A valine lies on a helical surface of the target, a TetR family transcriptional regulator from Actinomadura, with charged side chains all around it. This is the site addressed by the binder, a nanobody. All structures here are models, and every verdict on binding is a prediction drawn from a modelled interface, never a measurement.

Target sequence: MSSDADLDRIIDAATRLFAELGFDGTTLRLIADGAGVDPATVDRLTGGKTELYRQVMRRATDAEKKAVGGAANGFTPTRQGVERLLDQYVDFYSAHPEYLGLWLHRRTGDAADTADLEEVYVRPRLGGIVEALREVVPGDVDLDLTVWTIPWVISGFLSQRALGTRVDEETDTSGPYRNISPDELERFRNHLHMLLQRMLMLPDAPDG

Starting nanobody: EVQLVESGGGLVQAGGSLRLSCVASGIKVEDEIIAWYRQPPGNERDWVATIDDDLTFYADSVKGRFTVSRDNAKNTLYLQMNSLEPEDTATYYCWDFFREIWGQGTLVTVSS

In silico complex, binder last:
Amino acid sequence: MSSDADLDRIIDAATRLFAELGFDGTTLRLIADGAGVDPATVDRLTGGKTELYRQVMRRATDAEKKAVGGAANGFTPTRQGVERLLDQYVDFYSAHPEYLGLWLHRRTGDAADTADLEEVYVRPRLGGIVEALREVVPGDVDLDLTVWTIPWVISGFLSQRALGTRVDEETDTSGPYRNISPDELERFRNHLHMLLQRMLMLPDAPDG
Amino acid sequence: EVQLVESGGGLVQAGGSLRLSCVASGIKVEDEIIAWYRQPPGNERDWVATIDDDLTFYADSVKGRFTVSRDNAKNTLYLQMNSLEPEDTATYYCWDFFREIWGQGTLVTVSS
């Protein structure tokens, strides 16, 4: 009972610290301090920093699959289907800047000794979207680059705010991850919808 | 203790079919990202296919010939291999991504 609650607090603290400092920049002592437990408890319950990182990444990928799984499972290669998937991705990472931070650190070589999530999780999913779209977009569109362009643009927009690269601690430590306004997010979403429609010329979904 | 046990390998003639099994214990297969790899004799392991939830993904060299499926009640994954070619000869492994646990492997030999 209390070990399960301790493990949850440990994983929560590790998620925030790995997102902010990277795997390589985080110690078990920092995690223990953030979780309000002693370092021996962290080591005992998790099996070490590498195993804890795997649990953090498992939780991040499970959360993403839950949030995007409905749009992905019902994905249609139409304007509406692409916009729905895009919107769920934008909404998920705007609400979970810590998960975005985990992926951004990996992009620069963090956690190099762990399994390659990019090869077995990310690349296959993007490839599936490419295959679904290939029959409906113009033949001169580079779909492989297009589907990569989307996460690049989303991460670029959100990372200014997600990683807290600007340190403004005058008011509230939660500020950077919560500073994007609903109006800014909607403007960004509408911009992405316009870009995708112009690039891909997607058909409308059938009535029904 | 988490274990993955492959079976179903054997000798088959080119053009034939085999169905490999990966029985898991200590985990639920529906909660994991599990992949099939193969190691041709004298070569490195190659990715073959991945199953994650209800999504399946395949290497180009096996698309259209191989199918991954899952039986949650038996806690088992399957690799159905059709239209086998001699270059499919390899030891086939299943692998749990997050735990980095390999099975022991099952040898598939495709003769001409």

Numbering runs sequentially along each chain, without an antibody scheme. At the start, the binder's CDR1 and CDR2 set acidic side chains against target Arg58, Lys65 and Arg125, while CDR3 brings aromatic rings to the valine, Val120. Each trial makes its substitutions in the incumbent, the best binder so far, and is compared with it.

Should p.Phe98Tyr be avoided?

Result: Yes, predicted binding drops. Binder Phe98, in CDR3, rests against target Arg58, whereas the tyrosine variant cannot be placed reliably on the target. The added hydroxyl may be hard to accommodate beside the arginine. The starting design remains the incumbent.

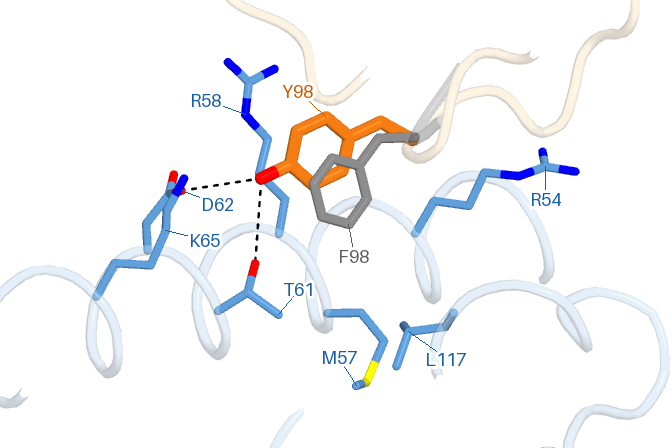
The p.Phe98Tyr substitution near target Arg54, Met57, Arg58 and Thr61, with the old side chain in gray, the new one in orange and target residues in blue. Each close-up shows one of several predicted models, with close polar atoms joined by dashes; some don't hold up in repeat predictions, and the text doesn't count them.

Should p.Asp52Asn be considered a gain-of-binding variant?

Result: No, it is predicted to lose binding. Binder Asp52, in CDR2, forms salt bridges with target Lys65 and Arg125, and the variant yields no dependable complex. Asparagine keeps roughly the same shape but removes the charge, which suggests that the charge matters here. Asp52 stays.

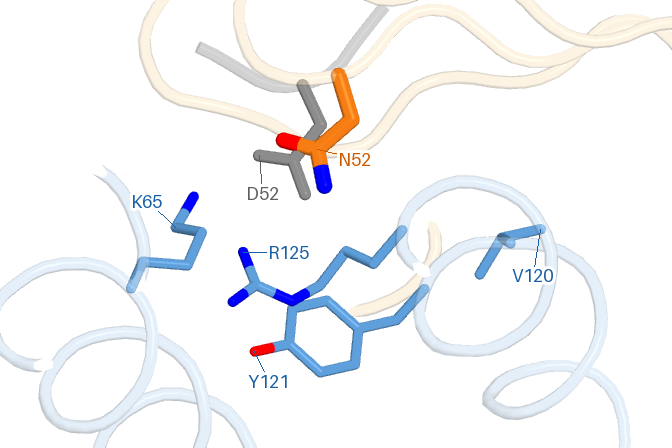
The p.Asp52Asn substitution with target Lys65, Val120, Tyr121 and Arg125.

Does p.Asp52Thr/p.Leu55Tyr reduce the binder's predicted affinity for the target?

Result: Yes, it reduces it. Threonine cannot maintain the salt bridges of binder Asp52, and tyrosine adds bulk where Leu55, also in CDR2, only grazes target Asn73 and Arg125. The variant's placement is uncertain. Losing the charge could be enough, but the two effects cannot be separated, and neither substitution is kept.

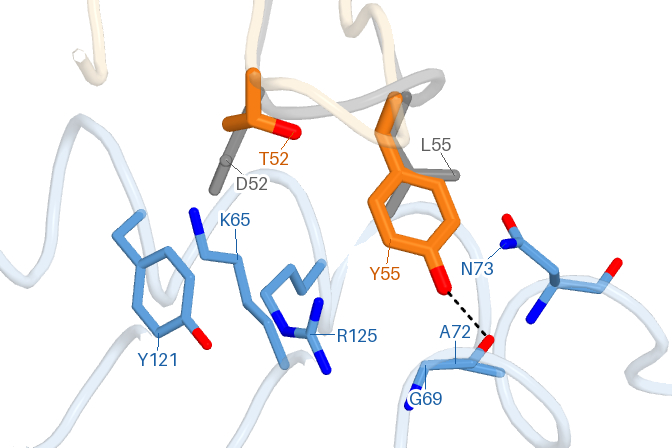
The p.Asp52Thr/p.Leu55Tyr pair near target Lys65, Ala72, Asn73 and Arg125.

Is the p.Trp95Pro variant expected to bind the target worse?

Result: No, about equally. Binder Trp95, in CDR3, lies against target Ala115 and Val120, while proline makes no lasting contact. Binder Glu100 also leaves target Ala115. However, binder Ala35 now meets target Val120 and binder Phe98 reaches target Met57, which may offset the losses. The incumbent keeps its tryptophan.

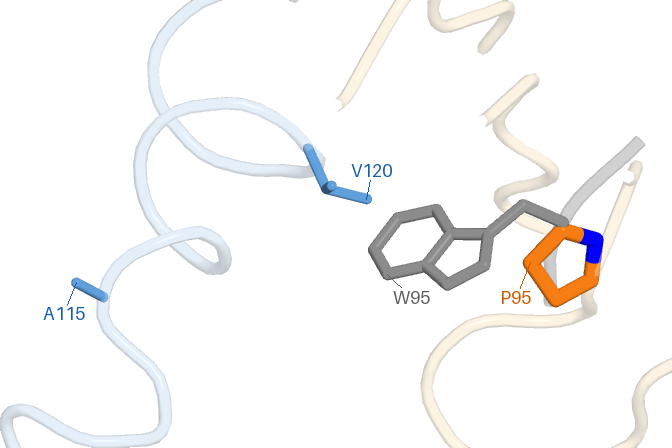
The p.Trp95Pro substitution beside target Ala115 and Val120.

Is p.Glu32Lys/p.Phe57Tyr a predicted upgrade over the incumbent?

Result: No, it is a downgrade. Binder Glu32, in CDR1, pairs with target Arg58, and binder Phe57, in CDR2, covers target Pro124 and Arg125. No trustworthy binding mode emerges for the variant. Turning an acid into a base beside an arginine is a plausible cause, though the tyrosine may contribute. Both substitutions are dropped.

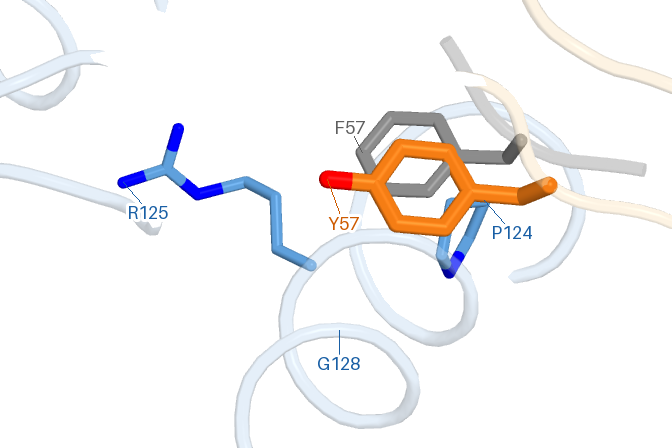
The p.Phe57Tyr substitution near target Pro124, Arg125 and Gly128.

Does the p.Ile33Leu/p.Phe97Lys variant represent an improvement in modelled binding?

Result: No, a regression. Binder Ile33, in CDR1, only brushes target Lys65, Val120 and Tyr121, while binder Phe97, in CDR3, sits on target Ala115, Leu117 and Val120. The variant has no convincing docked arrangement. Lysine seems a poor replacement for a ring on this nonpolar patch, but the leucine's share is unknown. The incumbent is unchanged.

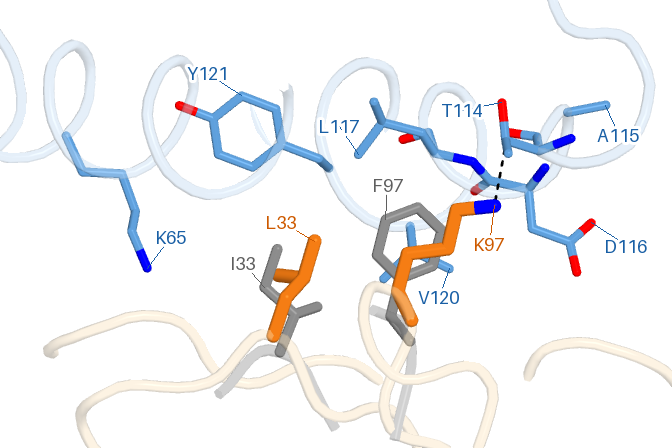
The p.Ile33Leu/p.Phe97Lys pair with target Lys65, Ala115, Leu117, Val120 and Tyr121.

Should p.Thr50Ala be avoided?

Result: No, it boosts predicted binding. Binder Thr50, in CDR2, hardly reaches target Val120, yet the smaller alanine packs against it, as does binder Ile33. Binder Trp95 moves from target Ala115 to Asp116, binder Glu100 loses its packing on Ala115, and binder Phe97 gains a backbone hydrogen bond to target Arg54. Removing a polar, branched side chain probably lets the valine nestle closer. This variant becomes the incumbent.

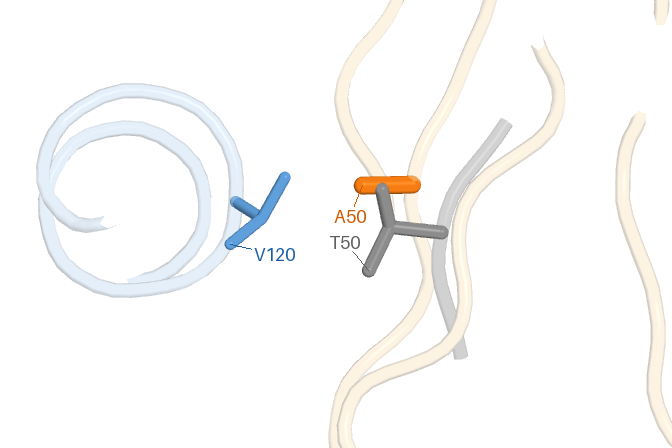
The p.Thr50Ala substitution next to target Val120.

Should p.Phe57Asp be considered a gain-of-binding variant?

Result: Yes, it is predicted to gain binding. In the incumbent, binder Phe57 leans on target Arg123 and Pro124. Aspartate preserves both contacts and adds a salt bridge to Arg123, which binder framework residue Trp47 now also packs against. A complementary charge appears to serve this edge of the site better than a ring. Asp57 is carried forward.

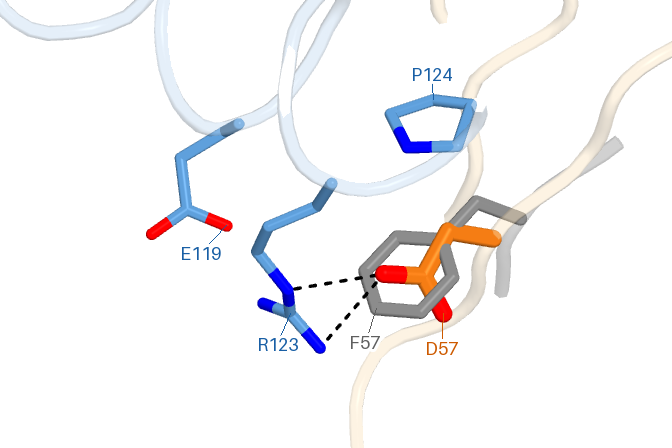
The p.Phe57Asp substitution with target Glu119, Arg123 and Pro124.

Does p.Arg99Tyr/p.Glu100Arg reduce the binder's predicted affinity for the target?

Result: No, it raises it. In CDR3, binder Arg99 sits close to the like charge of target Arg58, whereas Tyr99 packs against target Glu51 and Arg54 and hydrogen-bonds to Glu51. Binder Glu100 pairs with target Arg54, whereas Arg100 pairs with target Asp113 and lies against target Arg106 despite their shared charge.

The whole binder shifts. Its Glu32 switches from target Arg58 to Arg54, and its Asp31 gains packing and a salt bridge with Arg58. In exchange, binder Asp53 loses a salt bridge to target Arg125, and binder Leu55 leaves target Ala72. Better-matched charges may explain the gain, but neither substitution can be credited alone. Both enter the incumbent.

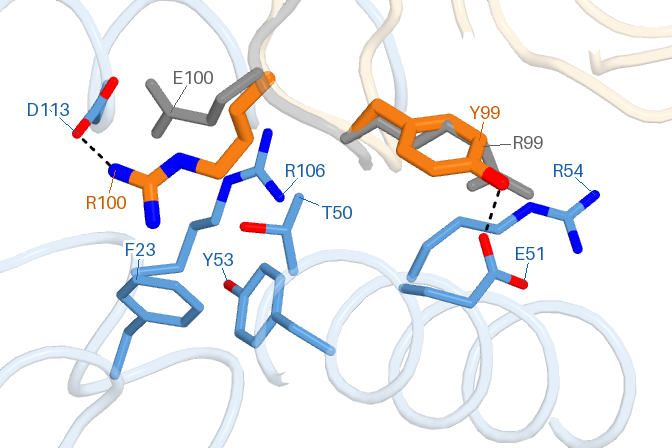
The p.Arg99Tyr/p.Glu100Arg pair near target Glu51, Arg54, Arg106 and Asp113, with the old binder laid onto the new pose.

Is the p.Ile34Met variant expected to bind the target worse?

Result: No, about equally. Binder Ile34, in CDR1, has no persistent contact with the target, and methionine merely skims target Val120. So light a touch apparently adds little, and the incumbent stands.

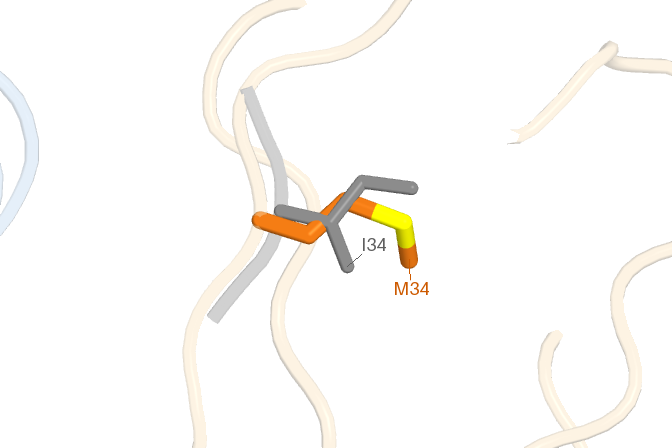
The p.Ile34Met substitution, with no target residue close enough to be drawn.

Is p.Glu32Pro/p.Asp52Pro a predicted upgrade over the incumbent?

Result: No, it is a large downgrade. Binder Glu32 and Asp52 form salt bridges with target Arg54 and Lys65, respectively. The prolines remove both charges and restrict the backbone of two loops, and the variant cannot be docked with confidence. Either effect could contribute, and the pair is discarded.

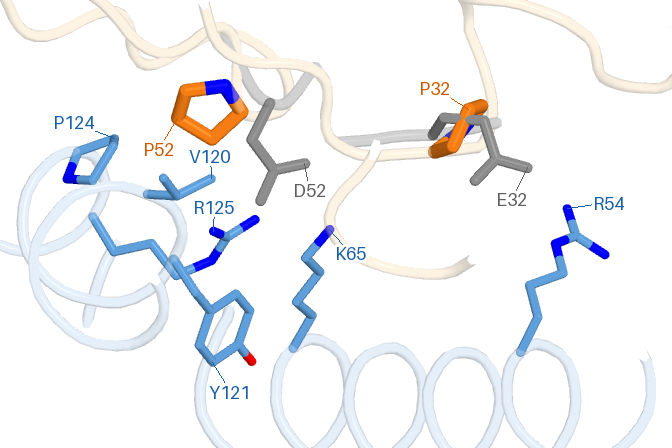
The p.Glu32Pro/p.Asp52Pro pair near target Arg54, Lys65 and Tyr121, with the variant laid onto the earlier design's pose.

Does the p.Asp31Asn/p.Phe97Leu variant represent an improvement in modelled binding?

Result: No, a large regression. In CDR1, binder Asn31 keeps the backbone hydrogen bond to target Arg58 but loses the aspartate's salt bridge and packing. Binder Leu97 retains contact with target Arg106 and Val120 and picks up Asp116, but no longer reaches target Trp103, Leu117 or Tyr121 as the phenylalanine does. A lost charge and a less well filled hydrophobic patch are both credible causes. Asp31 and Phe97 remain.

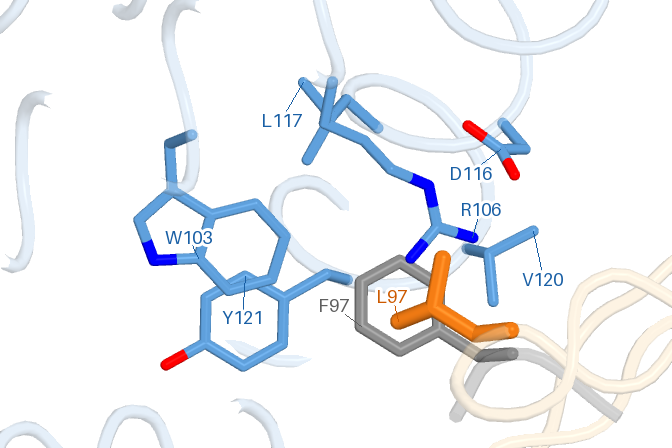
The p.Phe97Leu substitution among target Trp103, Arg106, Leu117, Val120 and Tyr121.

Should p.Glu32Asn be avoided?

Result: Yes, predicted binding drops sharply. Binder Glu32 forms a salt bridge with target Arg54, while the shorter, neutral asparagine holds no stable contact. Because this substitution comes alone, it is direct evidence for the glutamate's importance, probably through its charge and reach. The incumbent keeps Glu32.

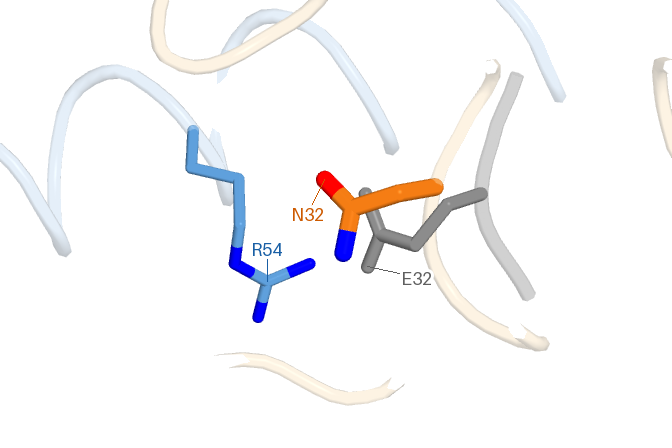
The p.Glu32Asn substitution beside target Arg54.

Should p.Asp52Gln/p.Arg100Gln be considered a gain-of-binding variant?

Result: No, it is predicted to lose binding. Binder Gln52 trades the salt bridge with target Lys65 for packing and hydrogen bonds with target Arg125 and Tyr121, bonding to the latter's backbone. Binder Gln100 still rests on target Arg106, now without repulsion, but gives up the salt bridge to target Asp113. Binder Asp31 also loses its packing on target Arg58. The new neutral contacts seem not to repay the lost ion pairs, and neither glutamine is kept.

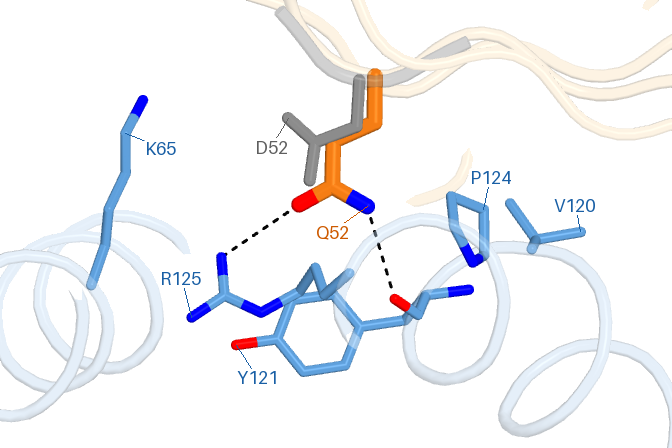
The p.Asp52Gln substitution with target Lys65, Tyr121 and Arg125.

Does p.Glu32Phe/p.Asp52Glu reduce the binder's predicted affinity for the target?

Result: Yes, it reduces it greatly. Phenylalanine cannot replace the salt bridge from binder Glu32 to target Arg54, while glutamate at binder position 52 keeps the charge facing target Lys65 but lengthens the side chain. The modelled complex is unreliable. Losing Glu32 might account for the whole drop, so whether Glu52 is tolerated remains open. The incumbent holds.

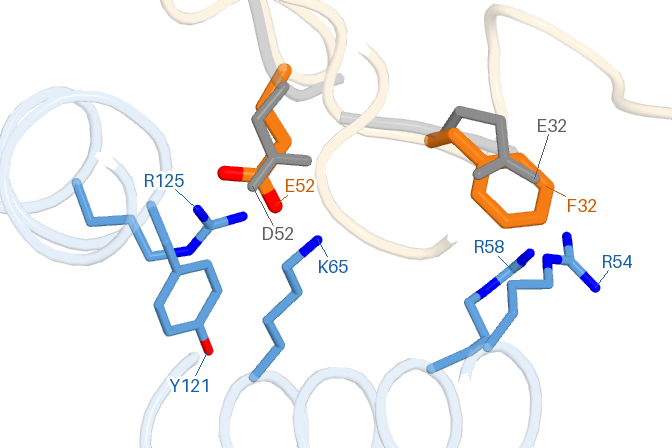
The p.Glu32Phe/p.Asp52Glu pair near target Arg54, Arg58, Lys65 and Arg125, with the variant laid onto the earlier design's pose.

Is the p.Val29Leu/p.Ile34Met variant expected to bind the target worse?

Result: No, better. Neither valine nor leucine at binder position 29, in CDR1, makes sustained contact with the target, and binder Met34 again only grazes target Val120. The contacts do not explain the gain. Since p.Ile34Met alone is neutral in the model, Leu29 seems to matter, by itself or with the methionine, perhaps by shaping the loop. Both substitutions join the incumbent.

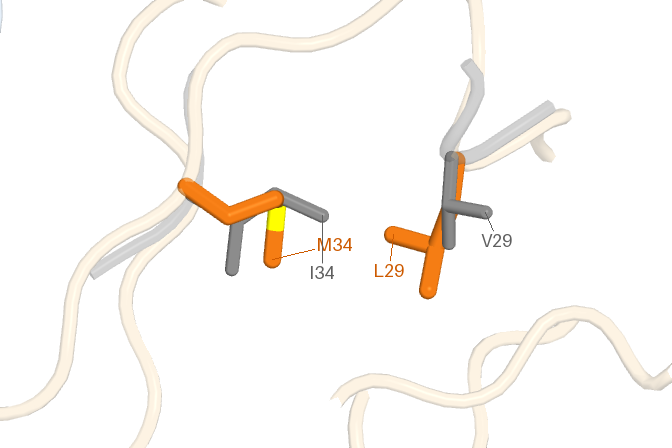
The p.Val29Leu/p.Ile34Met pair, with no target residue close enough to be drawn.

Is p.Ile33Leu/p.Arg100Met a predicted upgrade over the incumbent?

Result: No, it is a large downgrade. Binder Leu33 meets target Val120 and Tyr121, as the isoleucine does. Binder Arg100 lies against target Tyr53 and Arg106, but methionine settles on target Thr50 and Arg54 instead. The binder shifts, losing its Glu32 salt bridge to target Arg54, its Asp31 packing on target Arg58 and its Tyr37 packing on target Val120. The methionine may draw the binder out of register, though the leucine cannot be cleared. Neither is kept.

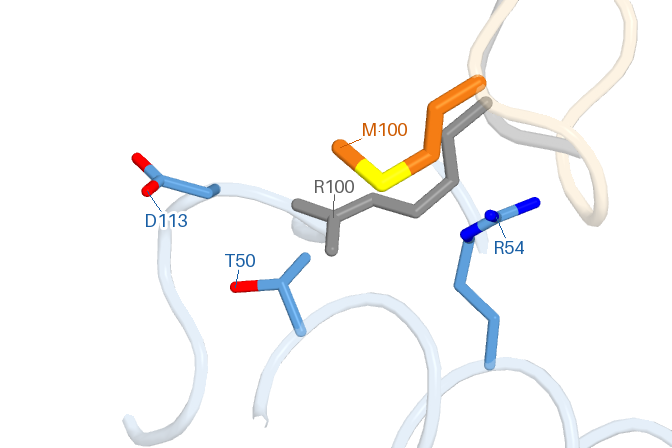
The p.Arg100Met substitution near target Thr50, Arg54 and Asp113, with the old binder laid onto the new pose.

The best design overall carries p.Val29Leu/p.Ile34Met/p.Thr50Ala/p.Phe57Asp/p.Arg99Tyr/p.Glu100Arg. It is predicted to bind far better than the starting nanobody, and its interface is modelled with confidence.

Final nanobody: EVQLVESGGGLVQAGGSLRLSCVASGIKLEDEIMAWYRQPPGNERDWVAAIDDDLTDYADSVKGRFTVSRDNAKNTLYLQMNSLEPEDTATYYCWDFFYRIWGQGTLVTVSS

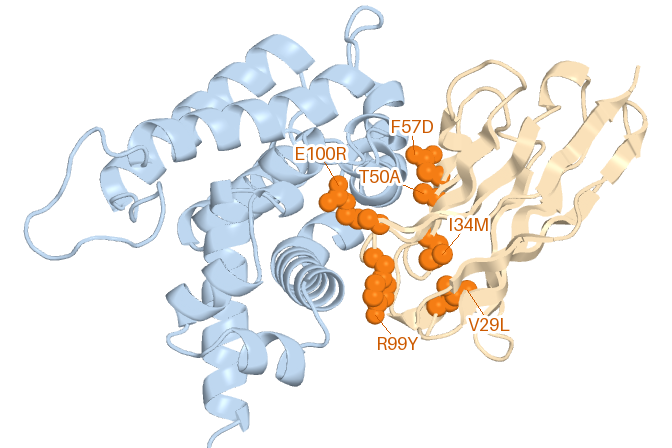
The whole final complex, with the target in pale blue, the binder in pale orange and the side chains that differ from the start as orange spheres.

The predictions favor a close-fitting nonpolar center ringed by acids. At the center, target Val120 is best served by a small side chain at binder position 50, alongside binder Ile33, Ala35 and Tyr37. The ring of binder Phe97 spans target Leu117, Val120 and Tyr121, and binder Phe98 covers target Arg54, Met57, Arg58 and Thr61. Around the rim, binder Asp31 pairs with target Arg58, Glu32 with target Arg54, Asp52 with target Lys65, and Asp57 and Asp60 with target Arg123. Single substitutions support the acids at 32, 52 and 57 most directly. Binder Tyr99 with Arg100, and Leu29 with Met34, are favored as pairs.

The predictions argue against removing the acid at binder position 32 or 52 and against adding a hydroxyl to Phe98. Replacing binder Asp31, Ile33, Phe97 or Arg100 also looks risky, although that evidence comes only from combined substitutions.